A protein surface that mixes charged and greasy side chains poses a problem of selective burial: a binder must shield the nonpolar groups from water without stranding the polar ones. The site considered here, on a 2'-5' RNA ligase from Imperialibacter, spreads such a mixture over helix, strand and loop. All structures and binding changes below are computed, and none has been confirmed by measurement.

Target sequence: MVTYKIQIYPSQSITDYVRDRKTQILDEFGQYKFYNSHPHVSLFSFQADISHEHLITKALRETSVFVDSFDISLNGFAYLKSNRAIYLKIGNGSQVARINQLFYQKFRESAKSFGVRVIDPVFAKYPHMIIGSEFEQKAFLKIHQTFVDQKYKETFQVDQVRLLRDIGNGKNDSVEAIALLEKAAISLKWPEEKVWMVNEPQMSLFSHVA

Starting minibinder, 77 residues: SVIELLLVFKDLLLNNRDPEEKKKLRKLFNEFRRLFRSDSGNEDVIIERFERLAEKFRKANSGDAEVRRFRDLLKKF

Co-folded model of the target and the binder:
Amino acid sequence: MVTYKIQIYPSQSITDYVRDRKTQILDEFGQYKFYNSHPHVSLFSFQADISHEHLITKALRETSVFVDSFDISLNGFAYLKSNRAIYLKIGNGSQVARINQLFYQKFRESAKSFGVRVIDPVFAKYPHMIIGSEFEQKAFLKIHQTFVDQKYKETFQVDQVRLLRDIGNGKNDSVEAIALLEKAAISLKWPEEKVWMVNEPQMSLFSHVA
Amino acid sequence: SVIELLLVFKDLLLNNRDPEEKKKLRKLFNEFRRLFRSDSGNEDVIIERFERLAEKFRKANSGDAEVRRFRDLLKKF
Repeated sequence: MVTYKIQIYPSQSITDYVRDRKTQILDEFGQYKFYNSHPHVSLFSFQADISHEHLITKALRETSVFVDSFDISLNGFAYLKSNRAIYLKIGNGSQVARINQLFYQKFRESAKSFGVRVIDPVFAKYPHMIIGSEFEQKAFLKIHQTFVDQKYKETFQVDQVRLLRDIGNGKNDSVEAIALLEKAAISLKWPEEKVWMVNEPQMSLFSHVA
Repeated sequence: SVIELLLVFKDLLLNNRDPEEKKKLRKLFNEFRRLFRSDSGNEDVIIERFERLAEKFRKANSGDAEVRRFRDLLKKF
């Protein structure tokens, strides 16, 4: 059994910005979880038999016909006390979550039709871009103070979804990047970013799903 | 299958260099995808509707090489 992850990578400029922020944190506080990870927005993950990888890829390709390219708008930093995490908020997070719900639904239908067992799926109920997590409490508070007022608003177009594999060694191997059709005239409304991500301190950013 | 047809159609759209043909094919792709979403539980109905749309598309776009290729794929359906 291996872990498969479906993720979105941002533009190069956002990648560079996030990596610079990760280095800034590393230089002051030392190693932390997600320092080495590529900046990403997680959609969902699950465990499956590696012998079915080609069927998983096929299922993801089939799924991709239902979702056009869309925008993700990053809107500043947020903090989660439960696991001492720091992440970039997604201003249109509810729209991204609805797109992810459709994508996940179609993926599960396709994977089932190929006989692929999806084990312990995890769905990104609140889409976000992680910076780091599991900081020591003192470091977490200082990082909060450093970034609490920093404004970072950037939008990028999602034109690919990525399939990654973790065979249990903590390294994410790239399996495939699957293109999405460019949207013709779709204009996503920017929802007001809500305190729900801040005012729900016991909330998980992910949910286990059936 | 219907999804394989949509995948071929997606590839044609991604590789199409002619903006005007791409626009026409995108409209047809959107119609096929919409039909699949609205009636995904009855494959026979979806196939019949695709065949009717494909015939309208074939009549409207005679002579374009990529449109001909798409029409040939639809005949297998």

The binder initially presents its first two helices. Its Lys10 hydrogen-bonds to target Ser64 and the backbone of Ala179, while its Arg26 and Arg33 form salt bridges with target Asp68. Nonpolar side chains cover the target's Val65, Phe66 and Leu181. Every substitution is made in the binder, on the baseline, meaning the best design so far.

## Design 1: F36Y, R37L and F77L

Phe36 and Arg37, in helix 2, both rest against target Phe66; the terminal Phe77 has no steady target contact. The predicted verdict is beneficial, and all three substitutions enter the baseline. The binder shifts, with Tyr36 and Leu37 still on Phe66. Leucine may cover the ring without bringing a charge along, though its contribution is not isolated.

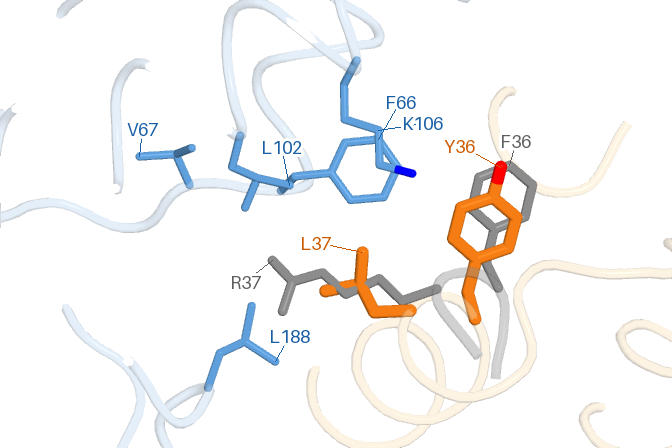
R37L and F36Y near target Phe66, with old side chains gray, new ones orange and target residues blue. These views use one predicted model apiece and draw its polar contacts as dashes; the text follows the consensus of the predictions, so the two can differ.

## Design 2: I3V and L13I

In helix 1, Ile3 touches target Glu62 and Phe66, and Leu13 touches target Leu181. The computed consequence for complex formation is a gain, so both substitutions are kept. Val3 and Ile13 have the same partners as before, leaving the improvement unexplained by the contacts.

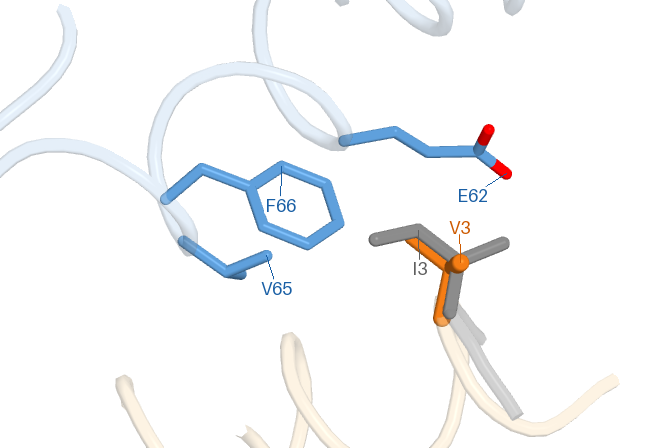
I3V beside target Glu62, Val65 and Phe66.

## Design 3: L6F and L7R

Both helix 1 leucines lie on target Val65, and Leu7 also meets target Arg61. The variant shows greatly reduced predicted binding and is set aside. Phe6 and Arg7 retain those partners, but the binder moves and its Arg33 leaves target Phe66. The ring may crowd Val65, or the new arginine may repel Arg61.

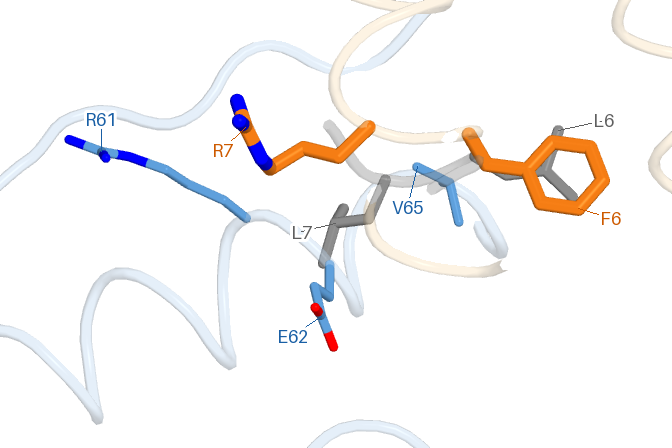
L7R and L6F near target Arg61, Glu62 and Val65.

## Design 4: F29I and R33V

In helix 2, Phe29 spans target Val65 and Leu181. Arg33 hydrogen-bonds to the target's Val65 backbone, lies against Phe66 and pairs with Asp68. The modelled verdict is strongly detrimental, and the baseline stands. No reliable binding arrangement emerges. Valine cannot supply arginine's polar bonds, and isoleucine covers less than phenylalanine; either loss could be responsible.

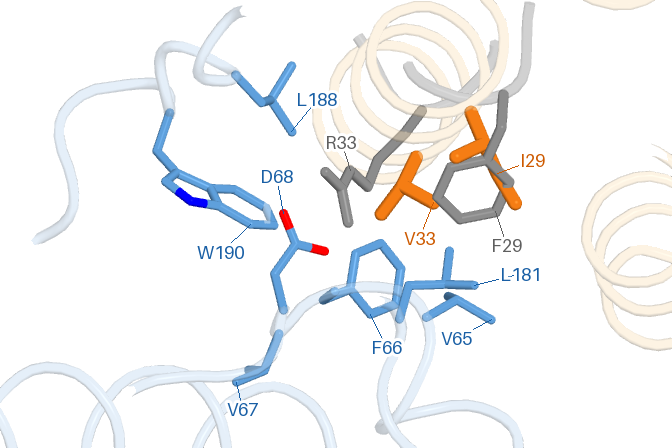
R33V and F29I with target Val65, Phe66, Asp68 and Leu181.

## Design 5: L7V and F70L

Leu7 contacts target Arg61 and Val65, whereas Phe70, in helix 4, has no lasting contact with the target. Complex formation is predicted to gain, and the pair is carried forward. Val7 keeps both partners and adds target Glu62. A shorter side chain may nestle better against this helix, although Leu70 could instead act through the binder's own fold.

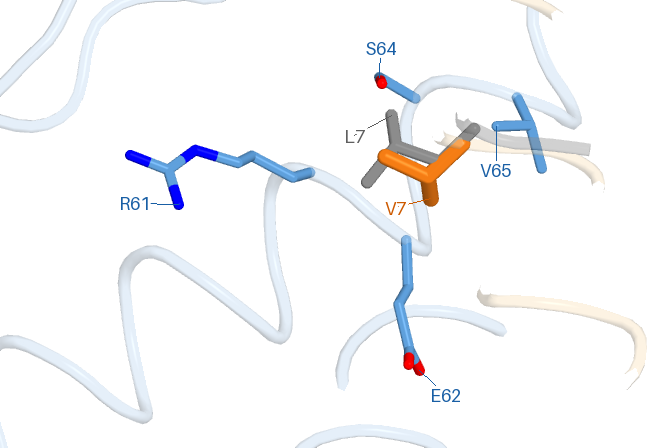
L7V beside target Arg61, Glu62, Ser64 and Val65.

## Design 6: K27A

Lys27, in helix 2, makes no consistent contact with the target. The variant shows improved predicted binding and becomes the baseline. Ala27 sits against target Ile186 and Leu188. Nearby, binder Lys23 picks up target Ala185 and Ile186, and binder Arg26 picks up target Lys183. This lone substitution earns the credit: removing a long, charged side chain probably lets the target's nonpolar loop settle against the helix.

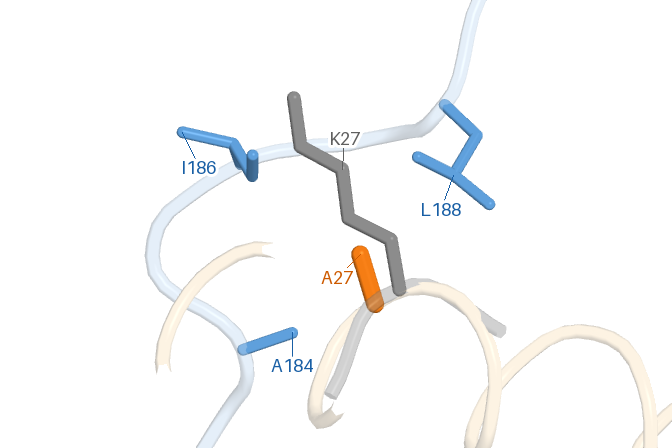
K27A near target Ala184, Ile186 and Leu188.

## Design 7: V3I, L53I and F57D

Val3 touches target Glu62 and Phe66. In helix 3, Leu53 grazes target Trp190 and Phe57 rests on target Leu188. The computed verdict is detrimental, so none is retained. Ile3 keeps its partners, but neither Ile53 nor Asp57 holds the target, and binder Val7, Lys23 and Arg26 each lose a contact. A carboxylate is probably a poor replacement for a ring next to leucine.

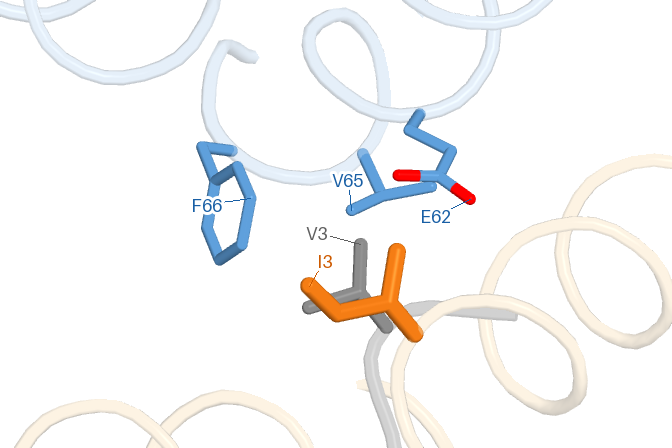
V3I with target Glu62, Val65 and Phe66.

## Design 8: V3Y, L6I and L14V

Along helix 1, Val3 meets target Glu62 and Phe66, Leu6 meets target Val65, and Leu14 meets target Leu181. The predicted effect on complex formation is a large loss, leaving the baseline unchanged. The variant cannot be placed with confidence. Tyrosine may be too bulky, or the branched replacements may fit their nonpolar partners poorly.

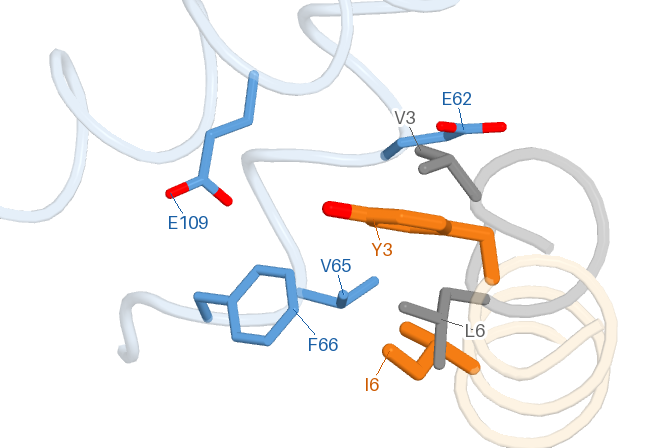
V3Y and L6I near target Glu62, Val65 and Phe66.

## Design 9: I13F and Y36F

Ile13 lies against target Leu181, and Tyr36 against target Phe66. The variant shows much weaker predicted binding and is dropped. It has no dependable modelled position. Since Phe36 was accommodated in the starting design, crowding by Phe13 is the likelier cause, though the missing hydroxyl may also matter.

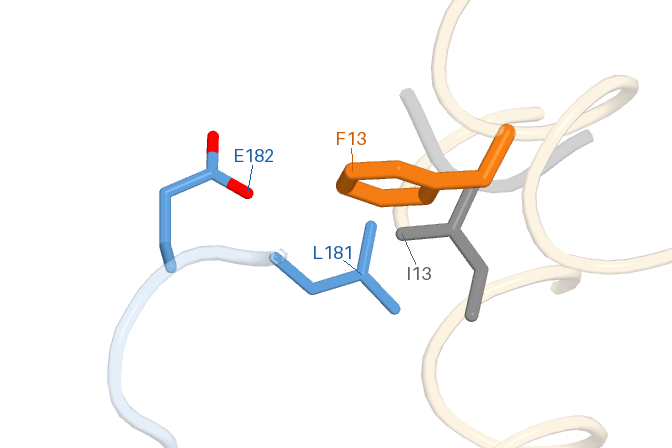
I13F beside target Leu181 and Glu182.

## Design 10: E4R, L6F and V7R

Glu4, in helix 1, forms a salt bridge with target Lys58 but sits near the like-charged target Glu62. Leu6 touches target Val65, and Val7 touches target Arg61, Glu62 and Val65. The predicted verdict is severely detrimental, and the baseline holds. Arg4 gives up the bridge and only brushes Glu62, Phe6 stays on Val65, and Arg7 keeps only Arg61. Binder Lys23 and Arg26 also lose loop contacts. Added positive charge probably suits Lys58 and Arg61 poorly, but Phe6 again clouds the attribution.

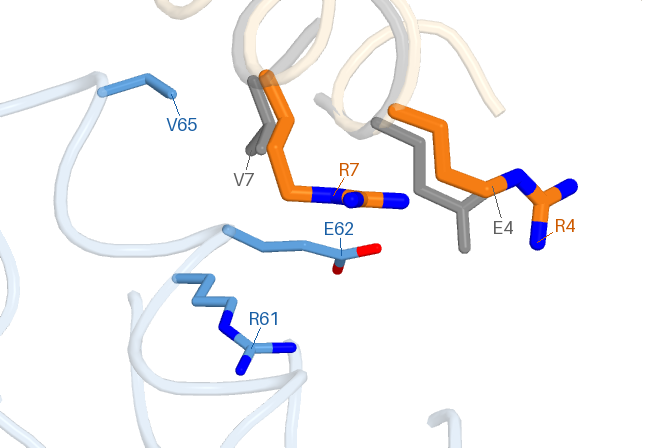
V7R and E4R near target Arg61, Glu62 and Val65.

## Design 11: E4W, K10R and F57Q

Glu4 pairs with target Lys58, and Phe57 covers target Leu188. Lys10 hydrogen-bonds to the target's Ser64 and Ala179 backbone while lying along Val65 and Leu181. A large loss in complex formation is computed, so the set is discarded. Trp4 spreads over target Lys58, Arg61 and Glu62 without a salt bridge. Arg10 preserves the hydrogen bonds but leaves Val65, Gln57 disengages, and binder Lys23 and Arg26 lose loop contacts. Tryptophan's broad surface apparently cannot offset these losses.

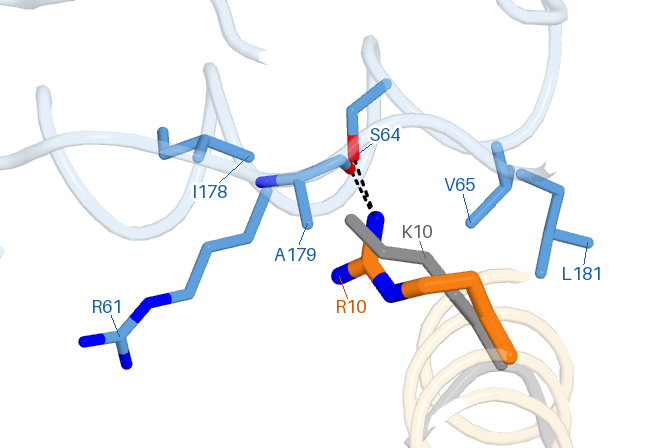
K10R among target Ser64, Val65, Ala179 and Leu181.

## Design 12: V3I, L12M and S62G

Val3 contacts target Glu62 and Phe66; the binder's Leu12, in helix 1, and Ser62, in a loop, have no steady target partners. The variant shows improved predicted binding and replaces the baseline. Ile3 keeps the same contacts, Met12 and Gly62 remain uninvolved, and binder Leu53 now packs against target Trp190. The benefit may be indirect, since isoleucine and valine at position 3 have each appeared in an improved design.

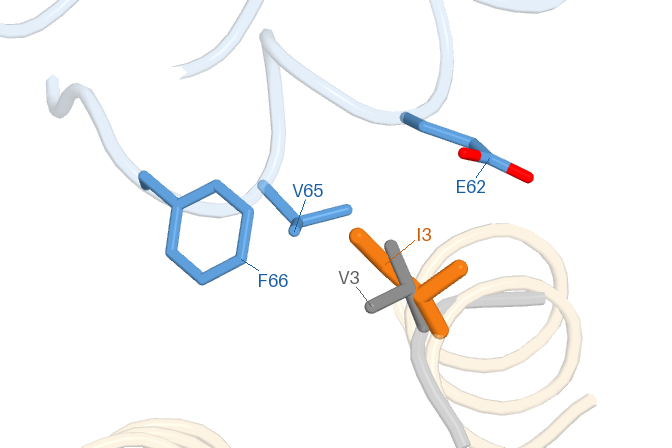
V3I alongside target Glu62, Val65 and Phe66.

## Design 13: I13V, L14V and A27I

Ile13 and Leu14 share target Leu181, while Ala27 meets target Ile186 and Leu188. The modelled verdict is heavily detrimental, and nothing is kept. The binder shifts and its contacts rearrange: Val13 stays on Leu181, but Lys10 leaves it, Val14 moves to target Ala179, and Ile27 retains only Leu188. The valines may leave Leu181 underpacked, while isoleucine may push away the loop that alanine accommodates.

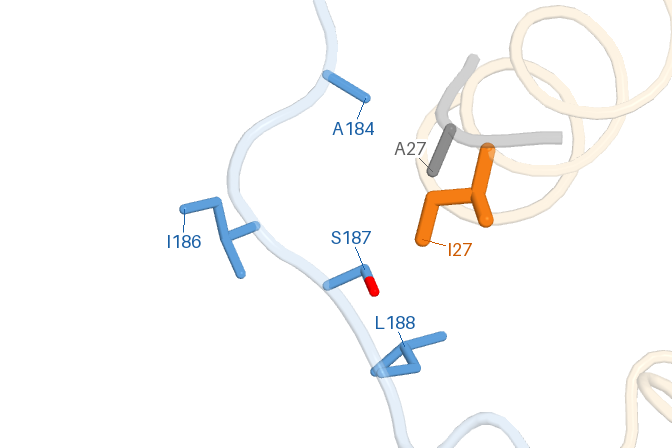
A27I near target Ala184, Ile186, Ser187 and Leu188.

## Design 14: V7I

Val7 sits against target Arg61, Glu62 and Val65. The prediction is essentially no difference in complex formation, so valine stays. Ile7 loses Val65 and binder Ile3 loses target Phe66, but binder Glu4 escapes the like charge of target Glu62. These effects may roughly cancel.

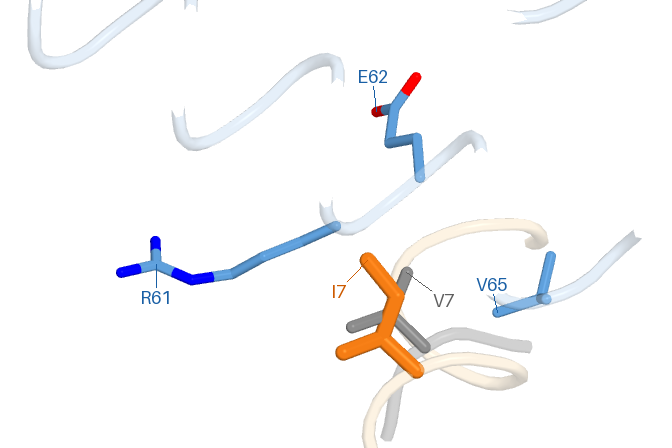
V7I beside target Arg61, Glu62 and Val65.

## Design 15: L53Y and F57W

Both Leu53 and Phe57 touch target Trp190, and Phe57 also covers target Leu188. The variant shows sharply reduced predicted binding and is not adopted. Tyr53 remains on Trp190, Trp57 keeps only Leu188, and binder Val7 loses target Val65. Two enlarged side chains may overfill this patch.

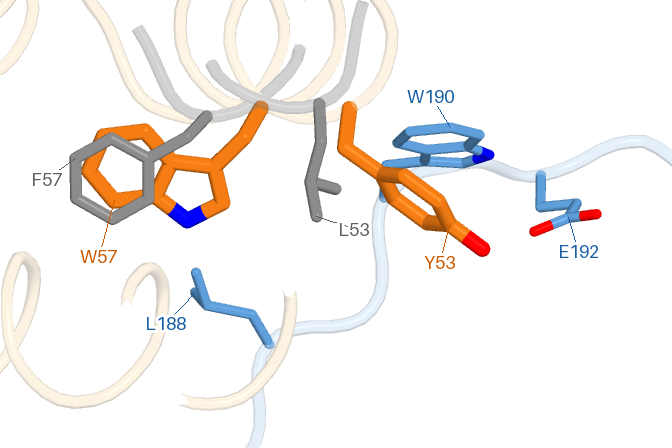
F57W and L53Y near target Leu188 and Trp190.

## Design 16: K24R

Lys24, in helix 2, only skims target Ile186 and Leu188. The computed verdict is inconsequential, and lysine remains. Arg24 is equally peripheral, which probably explains why exchanging one positive side chain for another matters so little.

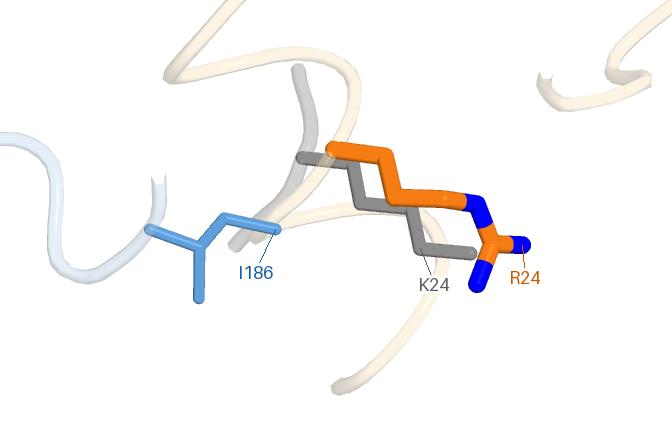
K24R near target Ile186.

## Design 17: K23A, K56R and F57D

Lys23 lies along target Ala185 and Ile186. In helix 3, Lys56 touches target Trp190, and Phe57 touches target Leu188 and Trp190. Complex formation suffers a predicted loss, so the baseline is retained. The binder moves, and none of the three new residues keeps a steady target contact. Besides the lost ring, the lysines' hydrocarbon stems may have provided useful nonpolar cover.

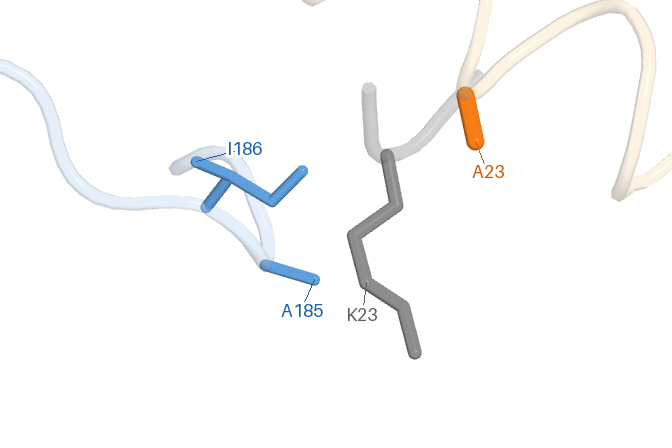
K23A near target Ala185 and Ile186.

## What the target wants

Design 12 is the best overall, with a confidently modelled interface and predicted binding far better than the start. It carries L7V, L12M, L13I, K27A, F36Y, R37L, S62G, F70L and F77L.

Final sequence: SVIELLVVFKDMILNNRDPEEKKKLRALFNEFRRLYLSDSGNEDVIIERFERLAEKFRKANGGDAEVRRLRDLLKKL

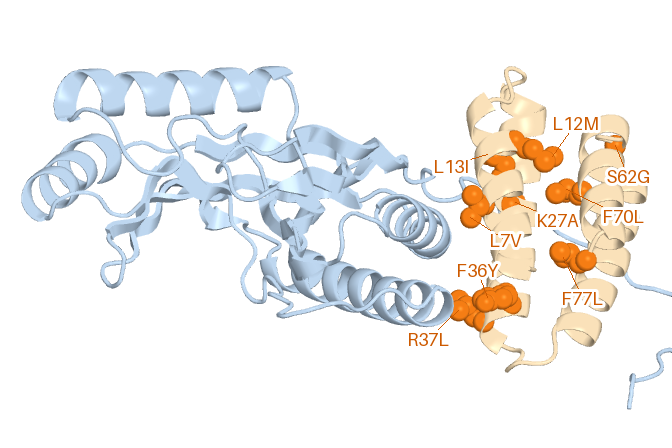
The whole final complex, target pale blue and binder pale orange, with side chains that differ from the start as orange spheres.

On helix 1, the predictions favor modest aliphatic side chains at binder positions 3, 6 and 7, facing the target helix around Val65, and isoleucine and leucine at 13 and 14, against target Leu181. The best design also preserves its polar anchors: Glu4 for target Lys58, Lys10 for target Ser64 and Ala179, and Arg26 and Arg33 for target Asp68.

On helices 2 and 3, the favored arrangement has Phe29 spanning target Val65 and Leu181, with Tyr36 and Leu37 on target Phe66. Small Ala27, the one improvement traced to a single substitution, joins Lys23, Leu53, Lys56 and Phe57 in covering the target's loop from Ala185 to Trp190.

The predictions disfavor designs that put rings at 3, 6 or 13, arginine at 7, valine at 14, or polar or larger residues at 57, or that give up Glu4 or the Phe29 and Arg33 pair. These warnings come from combined substitutions, so the blame at any one position remains an inference.